# Designing a minibinder against a SnoaL-like protein

The target was a SnoaL-like protein from Nocardia.

Target sequence: MTTSTRTNAELAQAWLDALDNVDNFAPLCAPGAQVWHSNDNIWISFEKAIENVHTVGGLPTMTNRRFTVTDDGFLVQFSGELNGQKIHNTIIVRTENGFATHAEEYIGLELDPAVLGTVSNA

Starting binder: SEKERLERELKKLAEKLLAAVEKIGKKAGSKNVSEKNKEISKKLKNANKAESLLEVIRQTFDLPIMVPVPPEDRKEVDKILDEIRAVKKKIES

Structure prediction before any mutation:
């Protein structure tokens, strides 16, 4: 028996909840679902991305979690910290038949305002 | 012991991962990644147990998220992570 009849709002909340346990992403994704990250501009299988995260022990704690339902799926937003670097991420997810098929993750680095002022010296 | 052998193998893989991420940081021109890479390298020298090695591996894996990563370098990282996963499973079995 499948759960493929979920609404996009239900999927978005389940997505946010899965940030605490990445094993919960798999049932949200269609076979062959792919993810893209802004830092490498490459589409990889969601299964591989989850395996990588599992290998390294999961995701850091994410805060400020919210979602917005869109015509083609949903987006989620959250914040975190990696090795002292604060991040603010948006993931835009396309859904079909109650499953995620594509996820675009935009990784925003929190920068010191002084650093932004020095970029123009290049 | 078998666990000690696997831990030595895991350390070699952690060293490979760190070297691969160092190349990514250099290509990106990131002093921040380079500095953190040196900090992690010091931790790796003293890491010999699975728990410490996996912590070093996690810290190393997190660094590329902060910089652009060319496709060929991403493939190298993914391959090393596959090898790490295989060894990690053997240690945990």
């Amino acid at each position: 028996m499948t759960t493929s009849t979920r609404t996009n709002a239900e999927l978005a909340q389940a997505w946010l909840d899965a940030l605490d346990n990445v094993d919960n992403f798999a049932p949200l994704c269609a076979p062959g679902a792919q993810v893209w990250h802004s830092n490498d501009n490459i589409w990889i299988s969601f299964e591989k991305a989850i395996e990588n995260v599992h290998t390294v022990g999961g995701l850091p704690t994410m805060t400020n979690r919210r979602f917005t339902v869109t015509d083609d799926g949903f987006l989620v937003q959250f914040s975190g910290e990696l090795n002292g670097q604060k991040i603010h991420n948006t993931i835009i997810v396309r859904t079909e038949n109650g499953f995620a098929t594509h996820a675009e993750e935009y990784i925003g680095l929190e920068l010191d305002p002084a650093v932004l002022g020095t970029v123009s010296n290049a | 012991s078998e666990k000690e052998r696997l831990e030595r193998e895991l350390k070699k893989l952690a060293e490979k991962l760190l070297a691969a991420v160092e190349k990514i940081g250099k290509k990106a021109g990131s002093k921040n990644v380079s500095e953190k890479n040196k900090e992690i390298s010091k931790k790796l020298k003293n890491a010999n147990k699975a728990e410490s090695l996996l912590e070093v591996i996690r810290q190393t894996f997190d660094l590329p998220i902060m910089v652009p990563v060319p496709p060929e370098d991403r493939k190298e990282v993914d391959k090393i992570l596959d090898e790490i996963r295989a060894v990690k499973k053997k240690i945990e079995s």

All structures and outcomes here were computed, so the effects are plausible predictions that no experiment has checked.

## Around the target's E51–V56 helix

Round 1 made two changes in binder helix 4, R85→E and K88→Y. R85 had formed a salt bridge with target E51, and K88 had hydrogen-bonded to the backbone of target H54 and T55. The variant ranked far worse than the starting design and could not be placed reliably. Glutamate would repel E51 and tyrosine might fit the backbone site poorly, but the two effects could not be separated.

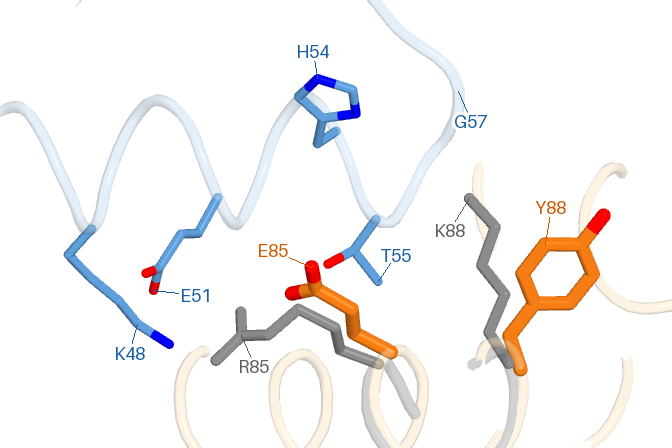
R85→E and K88→Y laid onto the earlier pose near target K48, E51, H54 and T55, with old side chains gray, new ones orange and target residues blue. Dashes in these pictures mark polar contacts in a single prediction; a bond that most other predictions lack is treated as absent in the text.

Round 2 tried F61→Y in binder helix 3, where the phenylalanine had rested against target N52 and V56. Predicted affinity was higher, and this design became the reference for subsequent changes. Y61 kept only the V56 contact, but binder L81 now reached target T55, and binder R85 hydrogen-bonded to it. The benefit may have come from a slight reseating of helix 4.

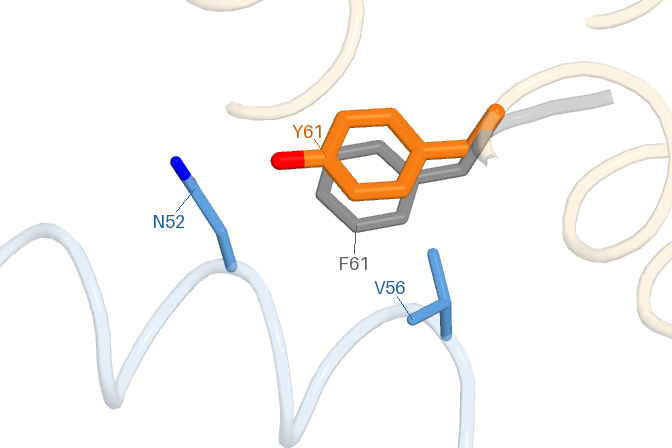
F61→Y beside target N52 and V56.

In round 3, L81→N replaced a helix 4 leucine lying against target N52 and T55. The design ranked far below the reference, with no dependable binding arrangement. Although both partners are polar, the leucine probably covered their carbon atoms, and asparagine would be costly to bury there without well-placed hydrogen bonds.

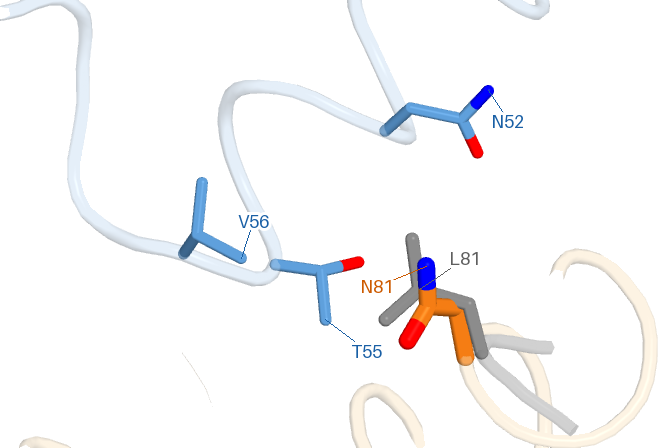
L81→N with target N52, T55 and V56.

## The end of helix 3 and the flanking contacts

Round 4 introduced P64→I in binder helix 3, at a proline whose backbone hydrogen-bonded to target N39. The ranking hardly moved, and the reference stayed. Isoleucine kept that bond, as might be expected of a main-chain interaction. Elsewhere, binder I65 lost touch with target I107 and binder R85 lost its hydrogen bond to target T55, at no evident cost.

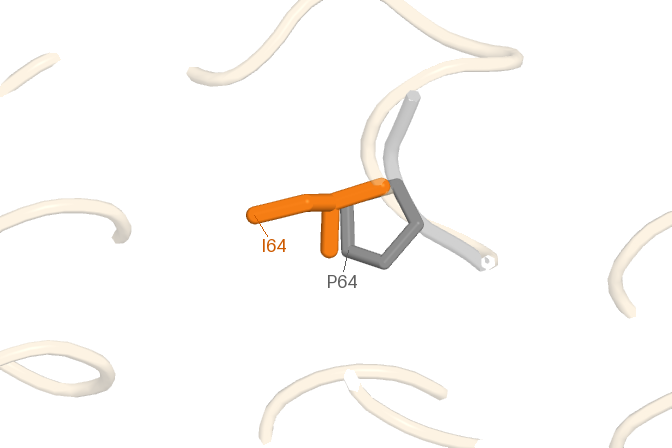
P64→I, with no target residue near enough to be drawn.

Round 5 shortened the next binder residue with I65→V, where isoleucine had nestled against target L82 and I107. Predicted affinity was essentially unchanged, and the change was not kept. Valine reached both partners, so this hydrophobic patch seemed to tolerate one carbon fewer.

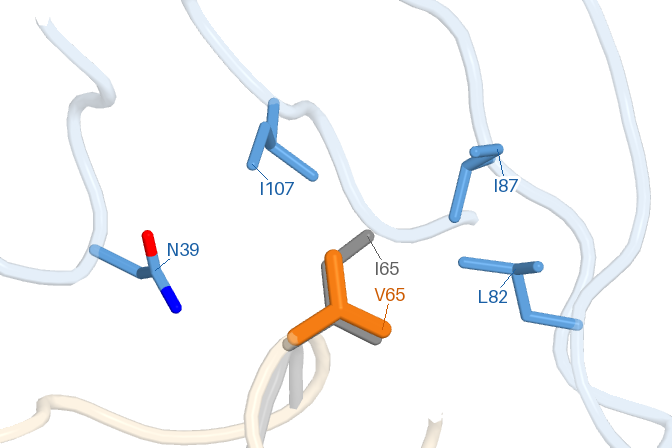
I65→V among target N39, L82, I87 and I107.

Round 6 paired S30→P in a binder loop with R85→Q. S30 had only grazed target A122, whereas R85 had bridged to target E51, hydrogen-bonded to T55 and sat near the like charge of K48. The pair ranked far worse and gave no trustworthy model of the complex. Glutamine could not preserve the salt bridge, though proline might also have strained the loop.

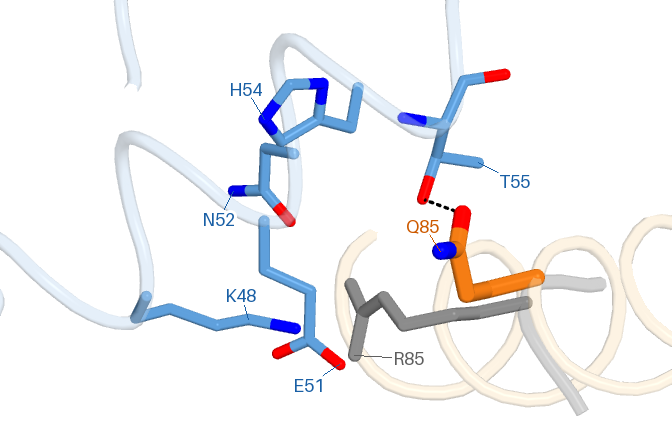
R85→Q near target K48, E51, N52, H54 and T55.

In round 7, M66→L altered a helix 3 methionine that leaned on target Q85. The variant ranked level with the reference, which was retained. Leucine held the same contact, and binder Y61 gained a hydrogen bond to target N52. One medium-sized nonpolar side chain apparently served as well as the other.

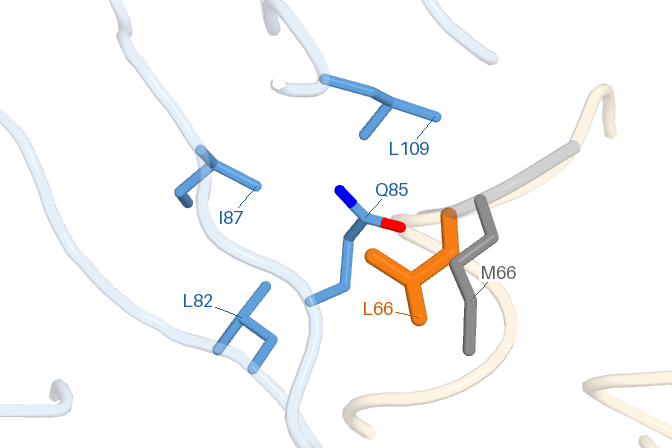
M66→L with target L82, Q85, I87 and L109.

Round 8 combined I65→V with P68→V. Binder I65 had contacted target L82 and I107, while P68, in the following loop, had only brushed target N39. Predicted affinity was far lower, and the binding position became uncertain. Since I65→V alone had been neutral, suspicion fell on P68→V or the combination. The proline may have stiffened the loop so that binder V69 could pair its backbone with that of N39.

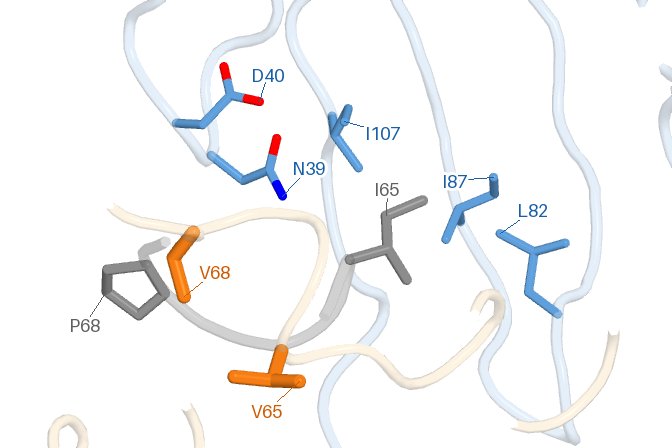
I65→V and P68→V laid onto the earlier pose, with target N39, D40, L82, I87 and I107.

Round 9 tested K36→R in binder helix 2, where the reference's lysine made only glancing contact with target N83. This design ranked worse. Arginine hydrogen-bonded to the N83 backbone, while the bond between binder R85 and target T55 disappeared. That bond had also gone in round 4 without penalty, so the contacts did not explain the result.

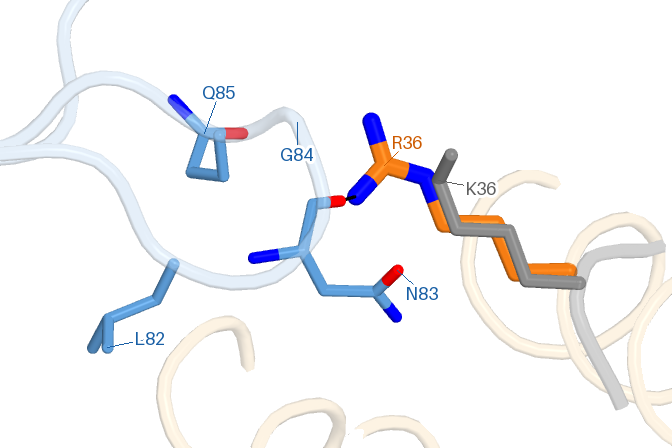
K36→R beside target L82, N83, G84 and Q85.

Round 10 returned to the binder methionine against target Q85, with M66→D. The ranking fell a long way. Aspartate lost Q85 and lay against target L109 instead. A short, charged side chain would probably shed water there without compensation, which would also explain why leucine had been tolerated.

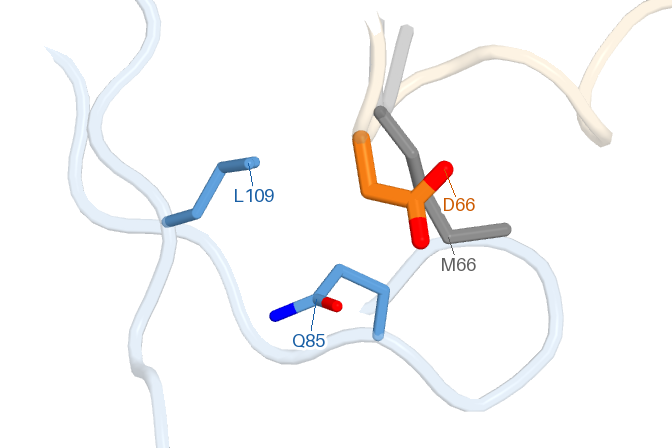
M66→D with target Q85 and L109.

## The E51 salt bridge and the L82–I107 patch

Round 11 made R85→M on its own, replacing the binder arginine that engaged target E51 and T55. Predicted affinity was lower than for the reference. Methionine still touched T55 but gave up the hydrogen bond and all contact with E51. Pairing with E51 therefore seemed to outweigh any repulsion from target K48.

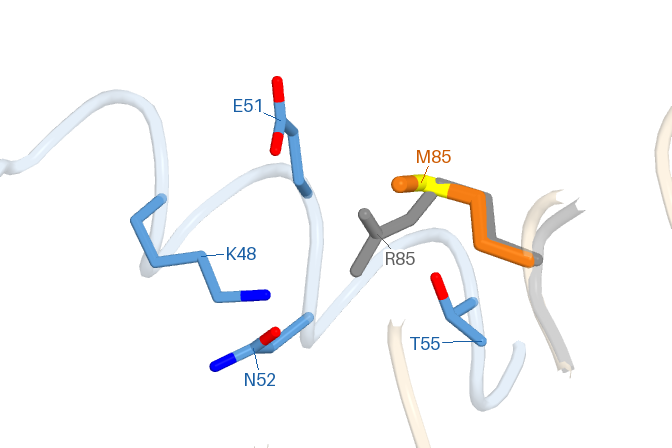
R85→M near target K48, E51, N52 and T55.

Round 12 placed two phenylalanines in binder helix 3, L54→F and I65→F. L54 had made no lasting contact with the target, and I65 had sat against target L82 and I107. The design ranked better and became the new reference.

F65 kept both partners and added target H37, while F54 just reached target T55. Binder M66 gained contact with target L82, and binder R85 lost its hydrogen bond to T55. Fuller coverage of the hydrophobic patch by F65 was a plausible explanation, but neither change was tested alone.

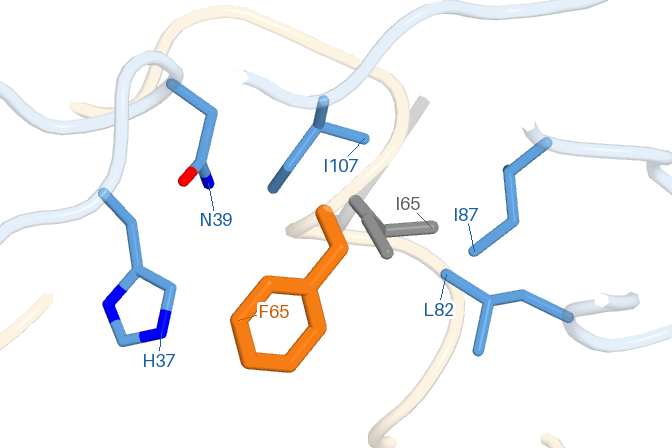
I65→F among target H37, N39, L82, I87 and I107.

Round 13 repeated M66→L in this new setting, where the binder methionine touched target L82, N83 and Q85. There was no appreciable difference in ranking, so methionine stayed. Leucine traded N83 for target L109, and binder Y61 again hydrogen-bonded to target N52. The position appeared to need nonpolar bulk more than an exact shape.

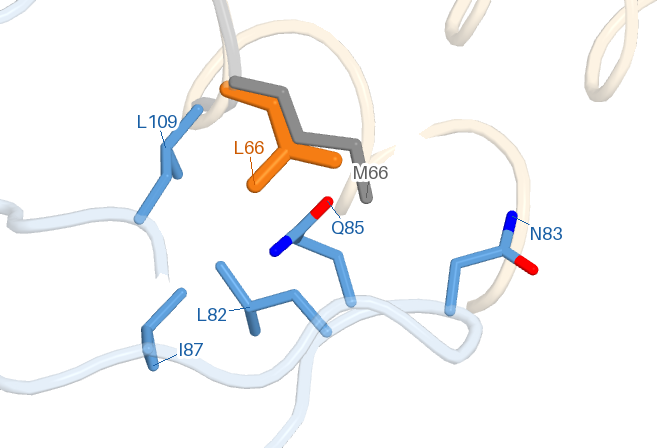
M66→L with target L82, N83, Q85, I87 and L109.

## The edges of the interface

In round 14, K88→H replaced the helix 4 lysine that bonded to the backbone of target H54 and T55. The variant ranked below the reference. Histidine made no persistent contact with the target. Lysine's long reach and positive charge probably suited the carbonyls exposed at the end of that target helix, whereas histidine is shorter and mostly neutral.

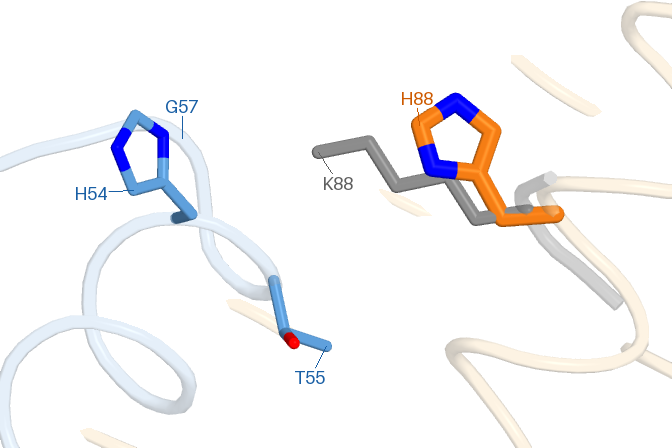
K88→H near target H54, T55 and G57.

Round 15 brought together L44→Y in binder helix 2 and R85→L. L44 had no stable target partner, while R85 still lay along target T55 and formed its salt bridge with E51. Predicted affinity was much lower, and no convincing pose emerged. Losing the bridge probably contributed, as with methionine, but the larger drop could also have reflected leucine's branched shape or tyrosine disturbing the binder's fold.

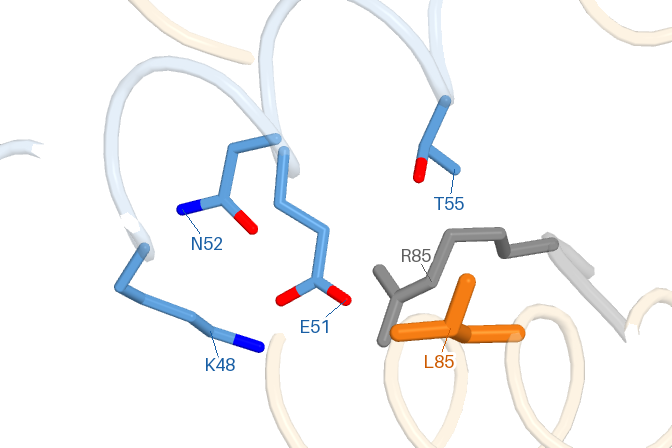
R85→L with target K48, E51, N52 and T55.

Round 16 tried K31→H in binder helix 2, at a lysine without sustained target contact. It ranked about the same and was not carried forward. Histidine likewise stayed clear of the target, which probably accounted for the indifference. Elsewhere, binder Y61 gained a hydrogen bond to target N52, and binder R58 lost one to the backbone of target V56.

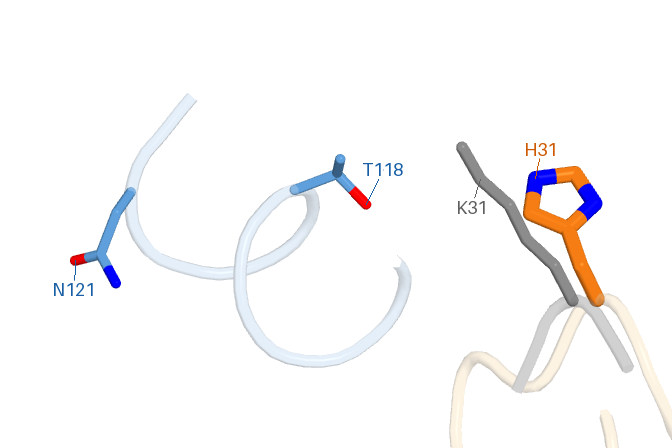
K31→H with target T118 and N121.

## The complex as a whole

The best design overall was that of round 12, carrying L54→F, F61→Y and I65→F. It ranked far better than the starting binder, and its interface was predicted with confidence.

Final binder: SEKERLERELKKLAEKLLAAVEKIGKKAGSKNVSEKNKEISKKLKNANKAESLFEVIRQTYDLPFMVPVPPEDRKEVDKILDEIRAVKKKIES

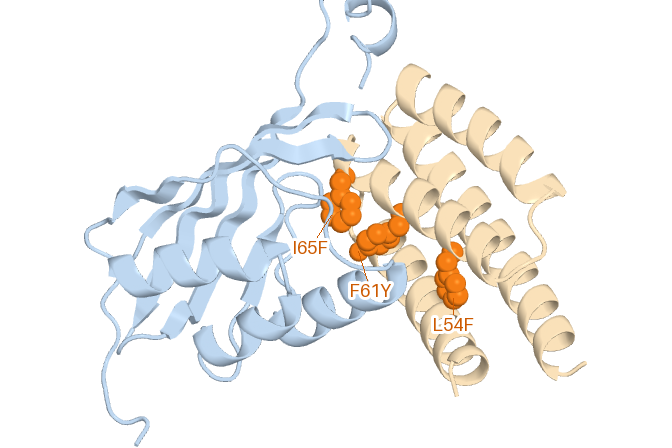
The whole final complex, with the target pale blue, the binder pale orange and side chains that differ from the start as orange spheres.

## What this target wants

Along the target's E51–V56 helix, the predictions favored a hydrophobic leucine at binder position 81 against N52 and T55, arginine at 85 to pair with E51, and lysine at 88 to reach the H54 and T55 backbone. Tyrosine was preferred to phenylalanine at binder position 61, beside V56.

Around target H37, L82 and I107, they favored nonpolar side chains. Binder position 65 accepted isoleucine or valine, and did best as phenylalanine in company with F54. Position 66 took methionine or leucine equally well.

The modelled interface also included salt bridges from binder R74 to target D40 and from binder D82 to target K48, along with backbone pairing between binder V69 and target N39. None of those binder residues was varied, so their importance remained untested.

The predictions argued against aspartate at binder position 66, asparagine at 81, histidine at 88, arginine at 36 and giving up the positive charge at 85. Less directly, they favored keeping P68, which hardly touched the target but may have held the neighbouring loop in shape.